User: The target is a clan AA aspartic protease from Sphingomonadales.

Target sequence: MKRAIVILSALVTSTGCEQLPGGANRTVEYRPTESGTVDHALCLLGFTAVPMREVSTGHHLAEATINGQTASFVIDTGANVSVIDNAYAERFGLEPSADVLSRLGARSIAGAGKAQQASIDTFVIGPVTIRQETIVSADLGQMLSALGQATNSDVAGIIGQDVLTEHRAVIDVSRSMLHLIAEDTDPAPVPAVQCSAESNV

Starting nanobody, numbered sequentially: QVQLVESGGGLVQPGGSLRLSCAASGSIAMLNILGWYRQAPGEQRESVASMIFRAPTEYADSVKGRFTISRDNAKNTVALQMNSLKPEDTAVYYCHAYLRLFEFRNDYWGQGTQVTVSS

The two are predicted to dock like this:
């Protein structure tokens, strides 16, 4: 429906029609009511779908909003933790986490060790509130700036295993869809009416 | 850049204990492998202990039961507690880290700290 219409959007829509580099960036329709699909099966288990964009470099990006500011993040199952690029810390209004090393001010008020851990007020991926009160920040500038230029987007960081495991992520790579549980709980059946064709009546 | 700095080496009698510490610049929570290696004169560097993200901790057979690796994310340090030390544990001990993040992969090494076990 919506790369141009991503701004849409009650459902997905507000995807912001990113001017991604050429190639066939396709919006995959989320079909939670269509029996026999992965979307339906995950809907029945309480997953919420979040679209990703596969860009011409082969990376998958998802939009996240941190402290009211939206940017793109690389979904990286190989990263231990989620990391915000230091270049975006001020934009997101990140504040240093209270930490013994940070309070001592030893050597660098700026950021050795724990001084690069920051408190966050709100963290949202799609419609899902992420239950993280702190996040790691690091200098990712060279790593991410080329991707941001290639995708004409603000690539502000990396979503890693800490978020992905806490929210029971299922990554549908071929359809560029990230499925998350909003609660920090195991998947469990939801009322089937949420995921049935009868809701169309 | 990750920089690693070891401390806690020294001279100790056989049967004694030492605790090595490795301080890191940047968050150790990002590092996929944290470990200790050692090198005796004329020998190749060998792995002593490794903490691998989402895997069991590994120890060399020669130190198993005597050495314990640990991490303290709040202090951003990795430690090696060495008990029941033997003369054959004499070596320079190196802190090691491996980062894989996005497309970036790199190993990091400390400068080393000398451990000498002799009567």
């Amino acid at each position: 429906m919506k790369r141009a219409i991503v701004i849409l959007s009650a459902l997905v829509t507000s995807t912001g029609c990113e001017q991604l580099p050429g190639g066939a960036n396709r919006t995959v329709e989320y079909r939670p009511t269509e029996s026999g699909t992965v979307d339906h099966a995950l809907c029945l288990l309480g997953f919420t779908a979040v679209p990703m964009r596969e860009v011409s470099t082969g990376h998958h990006l998802a939009e996240a909003t941190i402290n009211g500011q939206t940017a793109s993040f690389v979904i990286d199952t190989g990263a231990n933790v989620s990391v915000i690029d230091n270049a975006y810390a001020e934009r997101f209004g990140l504040e240093p986490s209270a930490d013994v090393l940070s309070r001592l001010g030893a050597r660098s008020i700026a950021g050795a060790g724990k001084a690069q851990q920051a408190s966050i007020d709100t963290f949202v991926i799609g419609p899902v509130t992420i239950r993280q009160e702190t996040i790691v920040s690091a200098d990712l500038g060279q790593m991410l700036s080329a991707l941001g230029q290639a995708t004409n987007s603000d690539v502000a960081g990396i979503i890693g295993q800490d978020v992905l495991t806490e929210h029971r992520a299922v990554i549908d790579v071929s359809r560029s869809m990230l499925h998350l549980i909003a609660e920090d709980t195991d998947p469990a059946p939801v009322p089937a009416v949420q995921c049935s064709a009868e809701s169309n009546v | 850049q990750v920089q690693l700095v070891e401390s806690g080496g020294g001279l100790v009698q056989p049967g004694g204990s030492l605790r090595l510490s490795c301080a890191a610049s940047g968050s150790i929570a990002m590092l996929n492998i944290l470990g200790w290696y050692r090198q005796a004169p004329g020998e190749q560097r060998e792995s002593v202990a490794s903490m691998i993200f989402r895997a069991p901790t590994e120890y060399a057979d020669s130190v198993k039961g005597r050495f314990t690796i640990s991490r303290d994310n709040a202090k951003n340090t990795v430690a090696l507690q060495m008990n029941s030390l033997k003369p054959e544990d004499t070596a320079v001990y190196y802190c090691h880290a491996y980062l894989r993040l996005f497309e970036f992969r790199n190993d990091y090494w400390g400068q080393g700290t000398q451990v000498t076990v002799s009567s």

Expert: All structures and binding outcomes here are predictions, untested by experiment.

User: In the binder's CDR3, Phe102 packs against target His59, Val74, Met143, Leu144 and Leu147, and its backbone hydrogen-bonds to Asp76. Binder Phe104 touches target Met143. Is binding preserved with F102H+F104Y?

Expert: No, predicted binding is greatly reduced, and no reliable pose emerges. Both substitutions add polarity beside a largely hydrophobic patch, which may be costly.

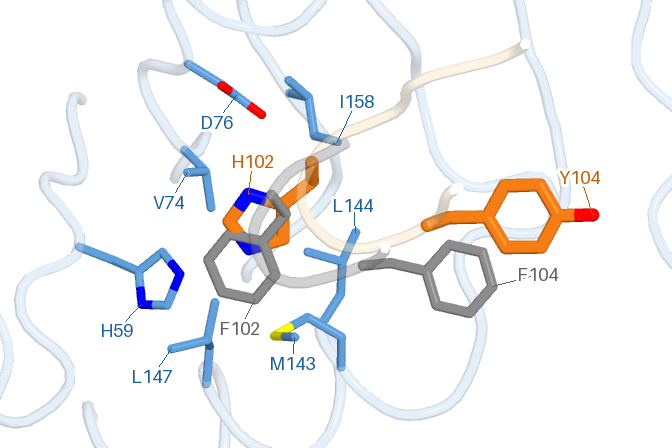
F102H+F104Y near target His59, Asp76 and Met143, with old side chains gray, new ones orange and target residues blue. The close-ups each come from a single predicted structure, whose polar contacts are dashed; the text goes by what most predictions agree on, which may be fewer bonds.

User: Binder Ala29, in CDR1, makes a backbone hydrogen bond to target Asn80. Does A29L+F102L, which also replaces the ring on that patch, weaken binding?

Expert: Yes, severely, in the prediction. The binder has no convincing placement. Leucine keeps position 102 hydrophobic, so its shape or the added bulk at 29 may be the difficulty.

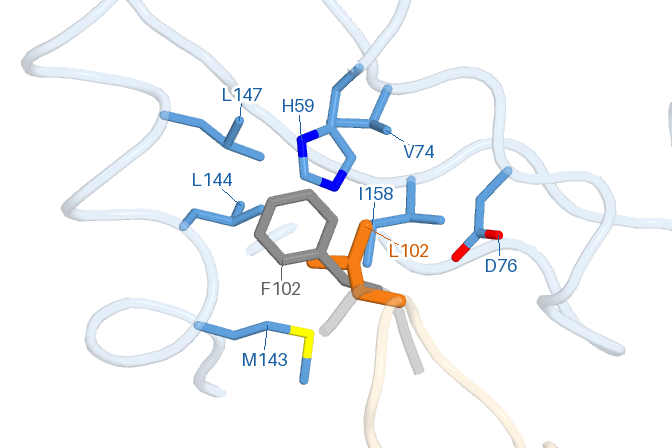
F102L beside target His59, Val74 and Met143.

User: Binder Asn32 hydrogen-bonds to target Asn80 and the Gly78 backbone, while binder Phe104 rests on target Met143. Is N32R+F104L bad news for binding?

Expert: Yes, the prediction is very bad news, with no dependable pose. Arginine may be too long to reproduce the short amide's bonds, though the lost ring could also matter.

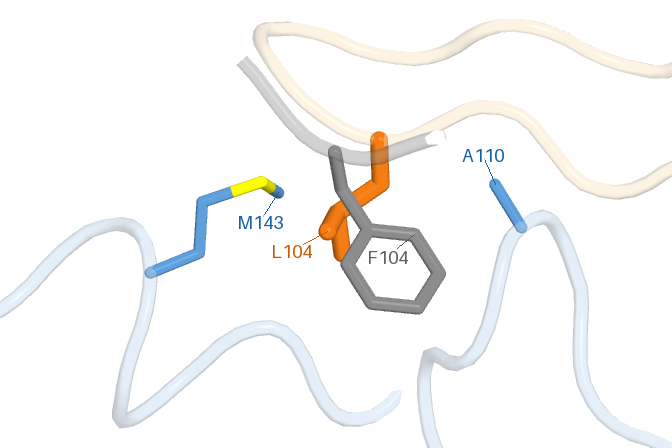
F104L with target Ala110 and Met143.

User: Binder Phe53, in CDR2, packs against target Asn80 and Gln161. Does F53Y+F102Y, adding a hydroxyl there and on the hydrophobic patch, strengthen binding?

Expert: No, predicted binding gets weaker. The pose shifts, and Tyr53 keeps target Asn80 but loses Gln161, while Tyr102 retains the old contacts. Either hydroxyl may be awkward to accommodate.

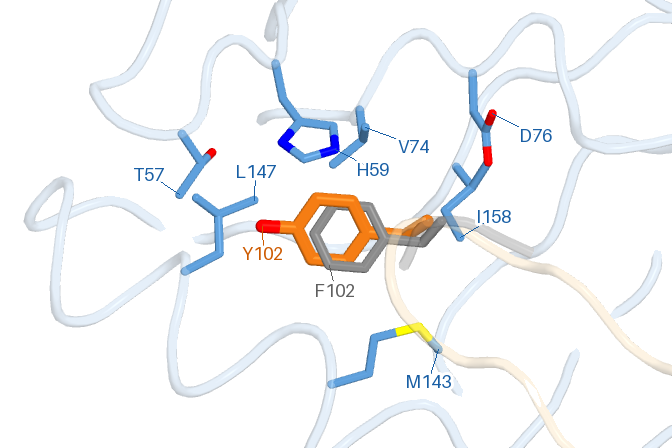
F102Y among target His59, Val74, Met143 and Leu147.

User: Binder Leu31 bonds to target Asn80 through its backbone. How does L31Y+F102W, which also enlarges the ring on the patch, affect the bound state?

Expert: The modelled bound state is destabilised. Tyr31 keeps the backbone bond, and Trp102 adds a hydrogen bond to target His59 and packing on Ile158. The pose shifts, and binder Arg54 reaches target Thr165. These gains don't explain the decline.

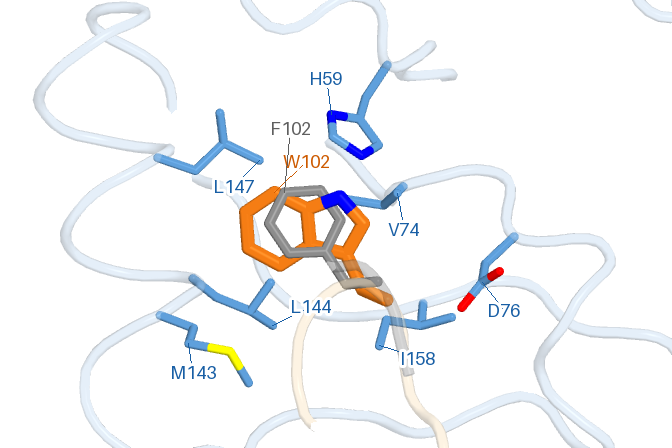
F102W among target His59, Met143 and Ile158.

User: Binder Gly26 has no consistent target contact, and binder Arg100 only grazes target Gly78 and Ala79. Claim: G26R+R100I and the parent bind about equally. True or false?

Expert: False; the variant is predicted to bind far worse and lacks a credible pose. Such sparse contacts don't explain that, though either residue could help shape its loop.

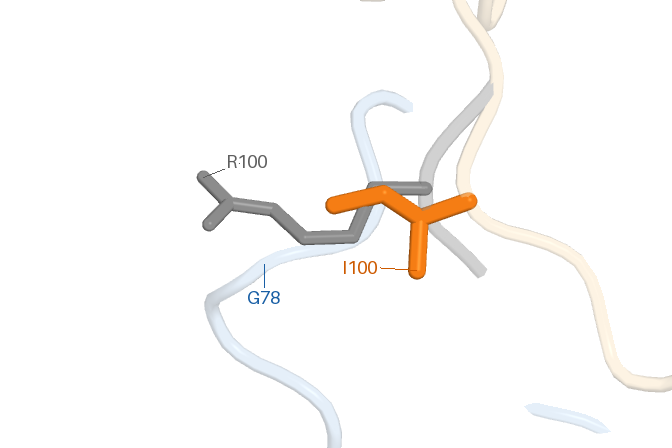
R100I laid onto the parent's pose, near target Gly78.

User: Is binding preserved with L31Y+F102A? Binder Leu31 has its backbone bond to target Asn80, and Phe102 covers the patch around target Val74 and Met143.

Expert: Preserved and improved, by prediction, so this becomes the parent. Ala102 gives up the packing, but the backbone bonds to target Asp76 and Asn80 survive. In a shifted pose, binder Arg54 packs against and hydrogen-bonds to target Gln161, Leu101 gains target Ala79, and Met30 loses target Val83.

This variant differs from L31Y+F102W only at 102, so alanine outperforms tryptophan there, perhaps by letting the loops settle differently. Tyr31's own contribution is unknown.

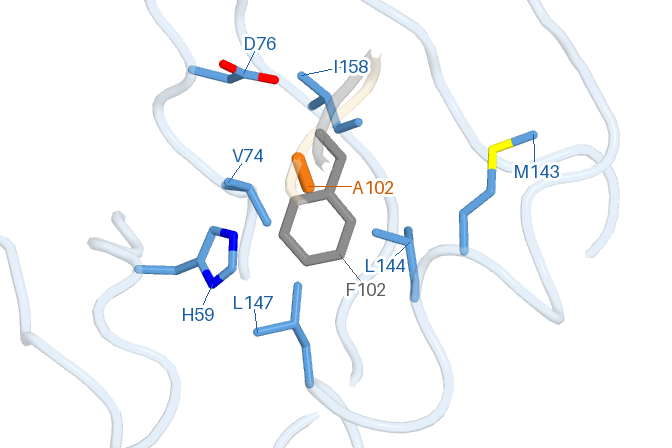
F102A with target His59, Val74, Asp76 and Met143.

User: In this parent, Arg100 forms a salt bridge with target Asp76, and Leu101 packs against target Ala79, Met143 and Ile158. Does R100D+L101R weaken binding?

Expert: Yes, predicted binding falls sharply, leaving no trustworthy pose. Aspartate would probably repel target Asp76, and arginine would bring charge onto a nonpolar surface.

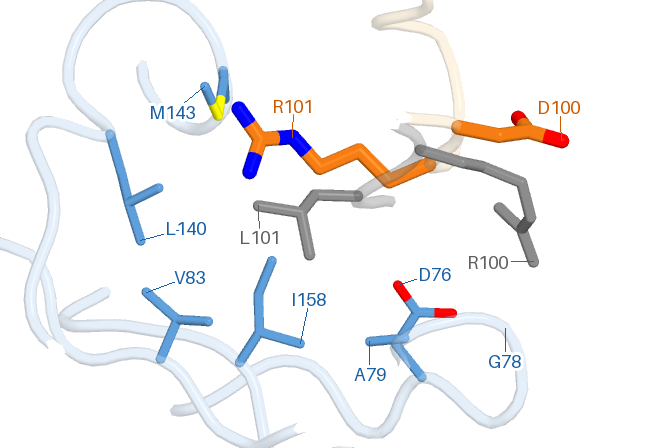
R100D+L101R laid onto the parent's pose, near target Asp76, Met143 and Ile158.

User: Binder Gly26 now brushes target Gln116, and binder Ser27 sits against target Val136. Is G26R+S27G bad news?

Expert: Yes, binding is expected to be much weaker. Arg26 packs against target Lys114, while Gly27 loses Val136 and only skims Gln116. Neighbouring positive charges or a looser CDR1 could be responsible.

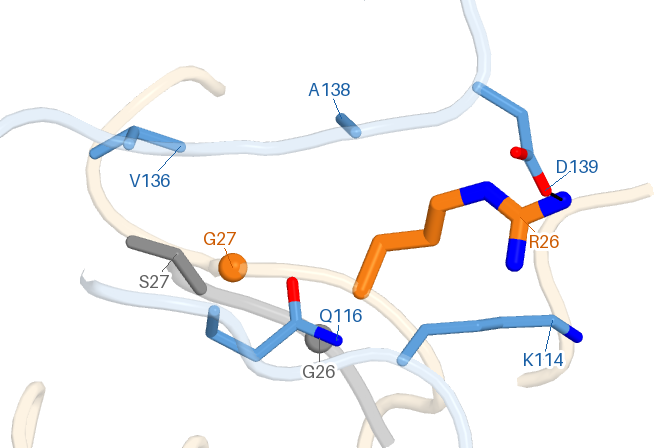
G26R+S27G near target Lys114, Gln116 and Val136.

User: Binder Arg54 engages target Gln161, and Leu101 lies on target Ala79, Met143 and Ile158. Does R54Y+L101Y strengthen binding?

Expert: No, predicted binding gets far weaker, and the placement is uncertain. Tyrosine may lack arginine's flexible reach at 54, or crowd the space leucine occupies at 101.

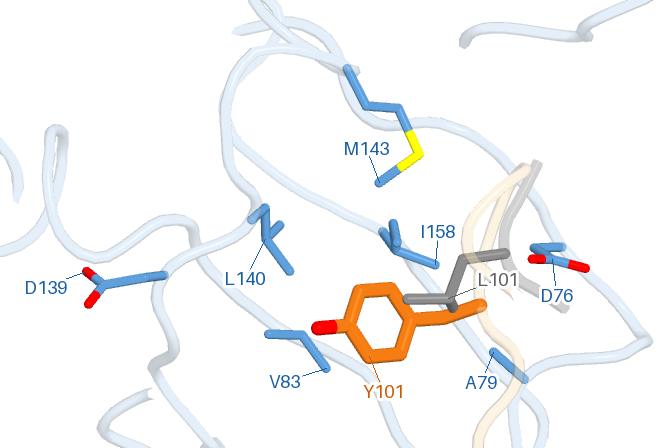
L101Y near target Ala79, Met143 and Ile158.

User: Binder Leu99 and Phe104 both touch target Met143. What does L99F+F104A do to the bound state?

Expert: It is strongly destabilised in the model, without a reliable pose. A ring added at 99 apparently cannot replace the one removed at 104, perhaps because packing around the methionine depends on shape.

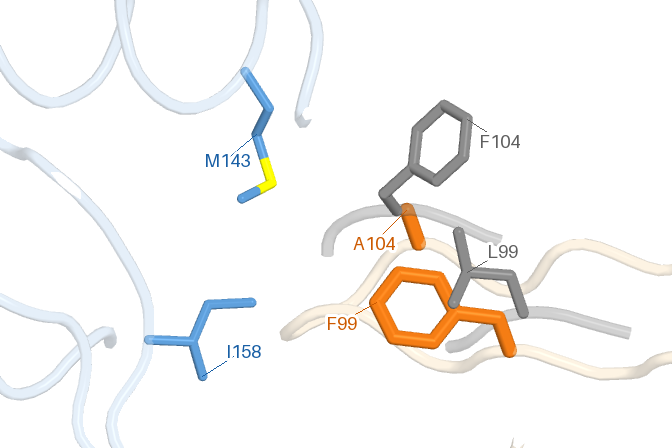
L99F+F104A with target Met143 and Ile158.

User: Binder Gly26 lightly touches target Gln116, and Tyr31 has the backbone bond to target Asn80. Claim: G26N+Y31F and the parent bind about equally. True or false?

Expert: False; the variant is predicted to bind better and becomes the parent. Asn26 grazes target Gln116 and Ala138, and Phe31 keeps the backbone bond. Binder Arg54 stops packing on target Gln161 but still hydrogen-bonds to it, and Leu101 loses target Ala79 and Met143. The contacts don't account for the gain, and neither substitution can be credited alone.

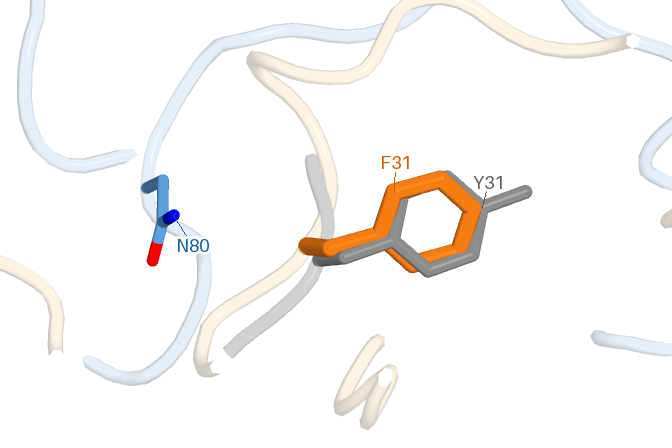
Y31F beside target Asn80.

User: Binder Leu99 packs against target Met143, which binder Tyr108 scarcely reaches. Is binding preserved with L99P+Y108W?

Expert: No, predicted binding drops steeply, and no clear pose forms. Proline may distort CDR3 while removing leucine's packing, though tryptophan's bulk could contribute.

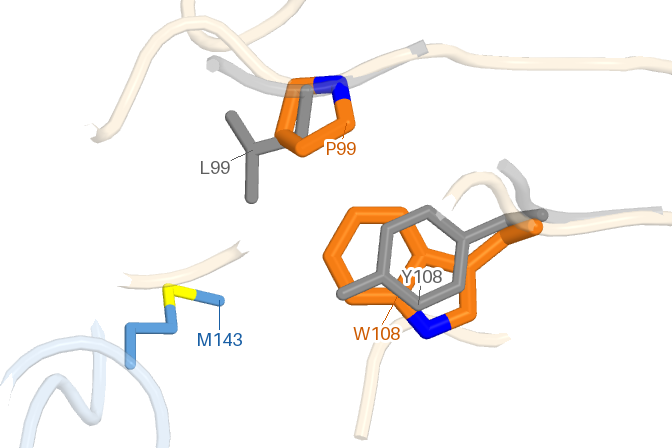
L99P+Y108W laid onto the parent's pose, near target Met143.

User: Binder Phe31 bonds through its backbone to target Asn80, and Arg54 now hydrogen-bonds to target Gln161 and Thr165. Does F31I+R54V weaken binding?

Expert: Yes, greatly, according to the prediction, which finds no secure placement. Valine's side chain cannot make arginine's hydrogen bonds, and isoleucine, branching close to the backbone, may disturb CDR1.

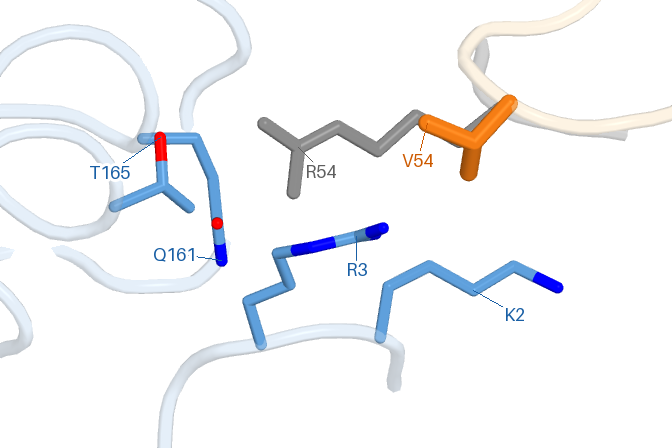
R54V laid onto the parent's pose, near target Gln161 and Thr165.

User: With binder Ser27 against target Val136 and Phe31 bonded to target Asn80, is S27D+F31H bad news?

Expert: Yes, predicted binding is much poorer, and the pose is unresolved. A charge beside valine may be unfavorable, or histidine may support CDR1 less well than phenylalanine.

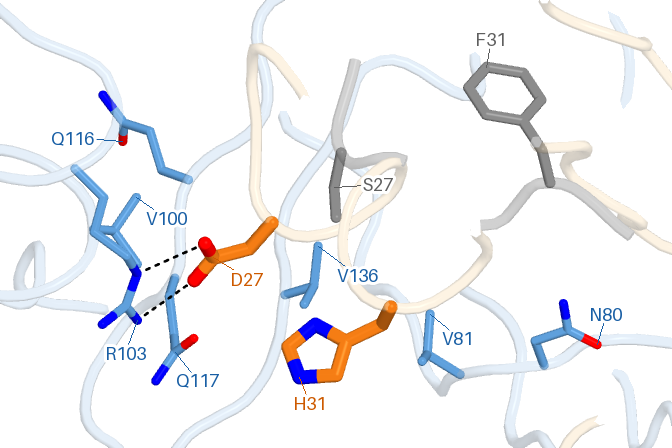
S27D+F31H near target Asn80, Arg103 and Val136.

User: Does S27Q+F104R strengthen binding? The parent's Ser27 contacts target Val136, and its Phe104 contacts target Met143.

Expert: No, computed binding gets much weaker. Gln27 keeps target Val136, adds packing on Ala115 and Gln116, and hydrogen-bonds to the Ala115 backbone. Arg104 still touches target Met143. As the pose shifts, binder Leu101 regains target Ala79, and Ala102 gains a backbone bond to target His59, on which binder Glu103 no longer packs. The extra contacts may not repay the cost of placing a charge against methionine.

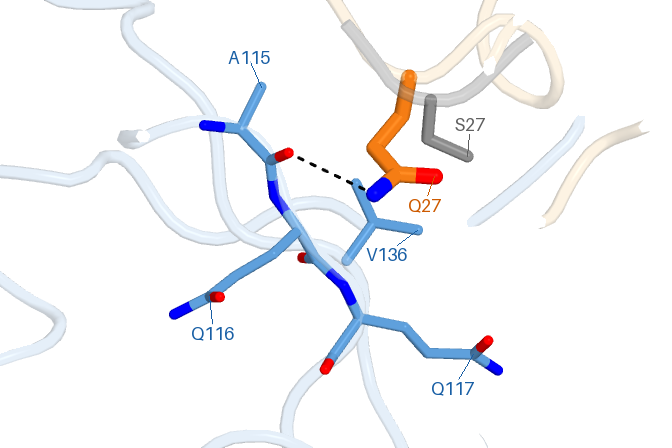
S27Q with target Ala115, Gln116 and Val136.

User: Binder Asn32 bonds to target Gly78 and Asn80, and Ala102's backbone bonds to target Asp76. How does N32S+A102R affect the bound state?

Expert: The predicted bound state is heavily destabilised, with no believable pose. Serine may be too short to bridge asparagine's partners, and arginine may be too large at 102.

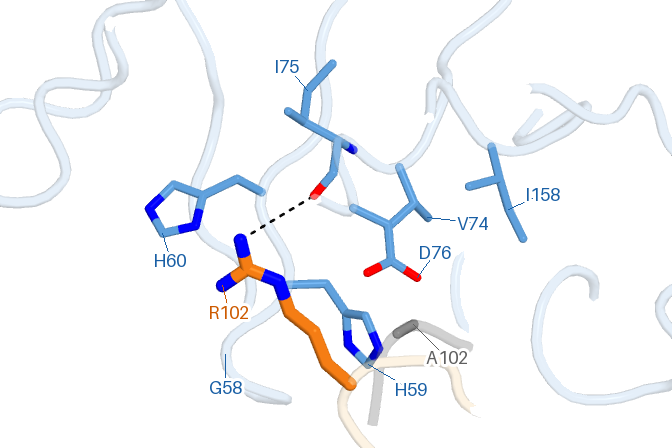
A102R near target His59, Val74 and Asp76.

User: Which design comes out best, and what does this target want?

Expert: The best carries G26N+L31F+F102A. It is predicted to bind far better than the start, although confidence in its interface is only moderate.

Final sequence: QVQLVESGGGLVQPGGSLRLSCAASNSIAMFNILGWYRQAPGEQRESVASMIFRAPTEYADSVKGRFTISRDNAKNTVALQMNSLKPEDTAVYYCHAYLRLAEFRNDYWGQGTQVTVSS

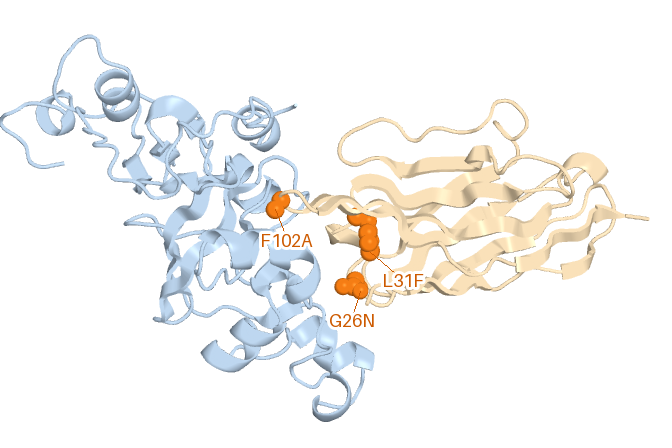
The whole final complex, with the target pale blue, the binder pale orange and side chains that differ from the start as orange spheres.

The predictions favor a set of backbone hydrogen bonds: binder Ser25 to target Gln116, Ala29 and Phe31 to target Asn80, Ala102 to target Asp76, and Glu103 to target His59. Among polar side chains, they favor the short amide of binder Asn32 at target Gly78 and Asn80, and the long reach of binder Arg54 toward target Gln161 and Thr165.

For packing, they favor hydrophobic residues of the right size: binder Met30 on target Val136 and Ala138, Phe53 on target Asn80 and Gln161, Leu99 and Phe104 on target Met143, and Leu101 on target Ile158. Small residues appear to suit binder positions 27, 29 and 102, and phenylalanine fits at 31.

They disfavor new charges beside the target's hydrophobic surfaces, arginine at binder position 26, replacing binder Arg100, and adding bulk merely to gain contacts. Because the substitutions come in pairs, most of these single-position preferences remain inferences.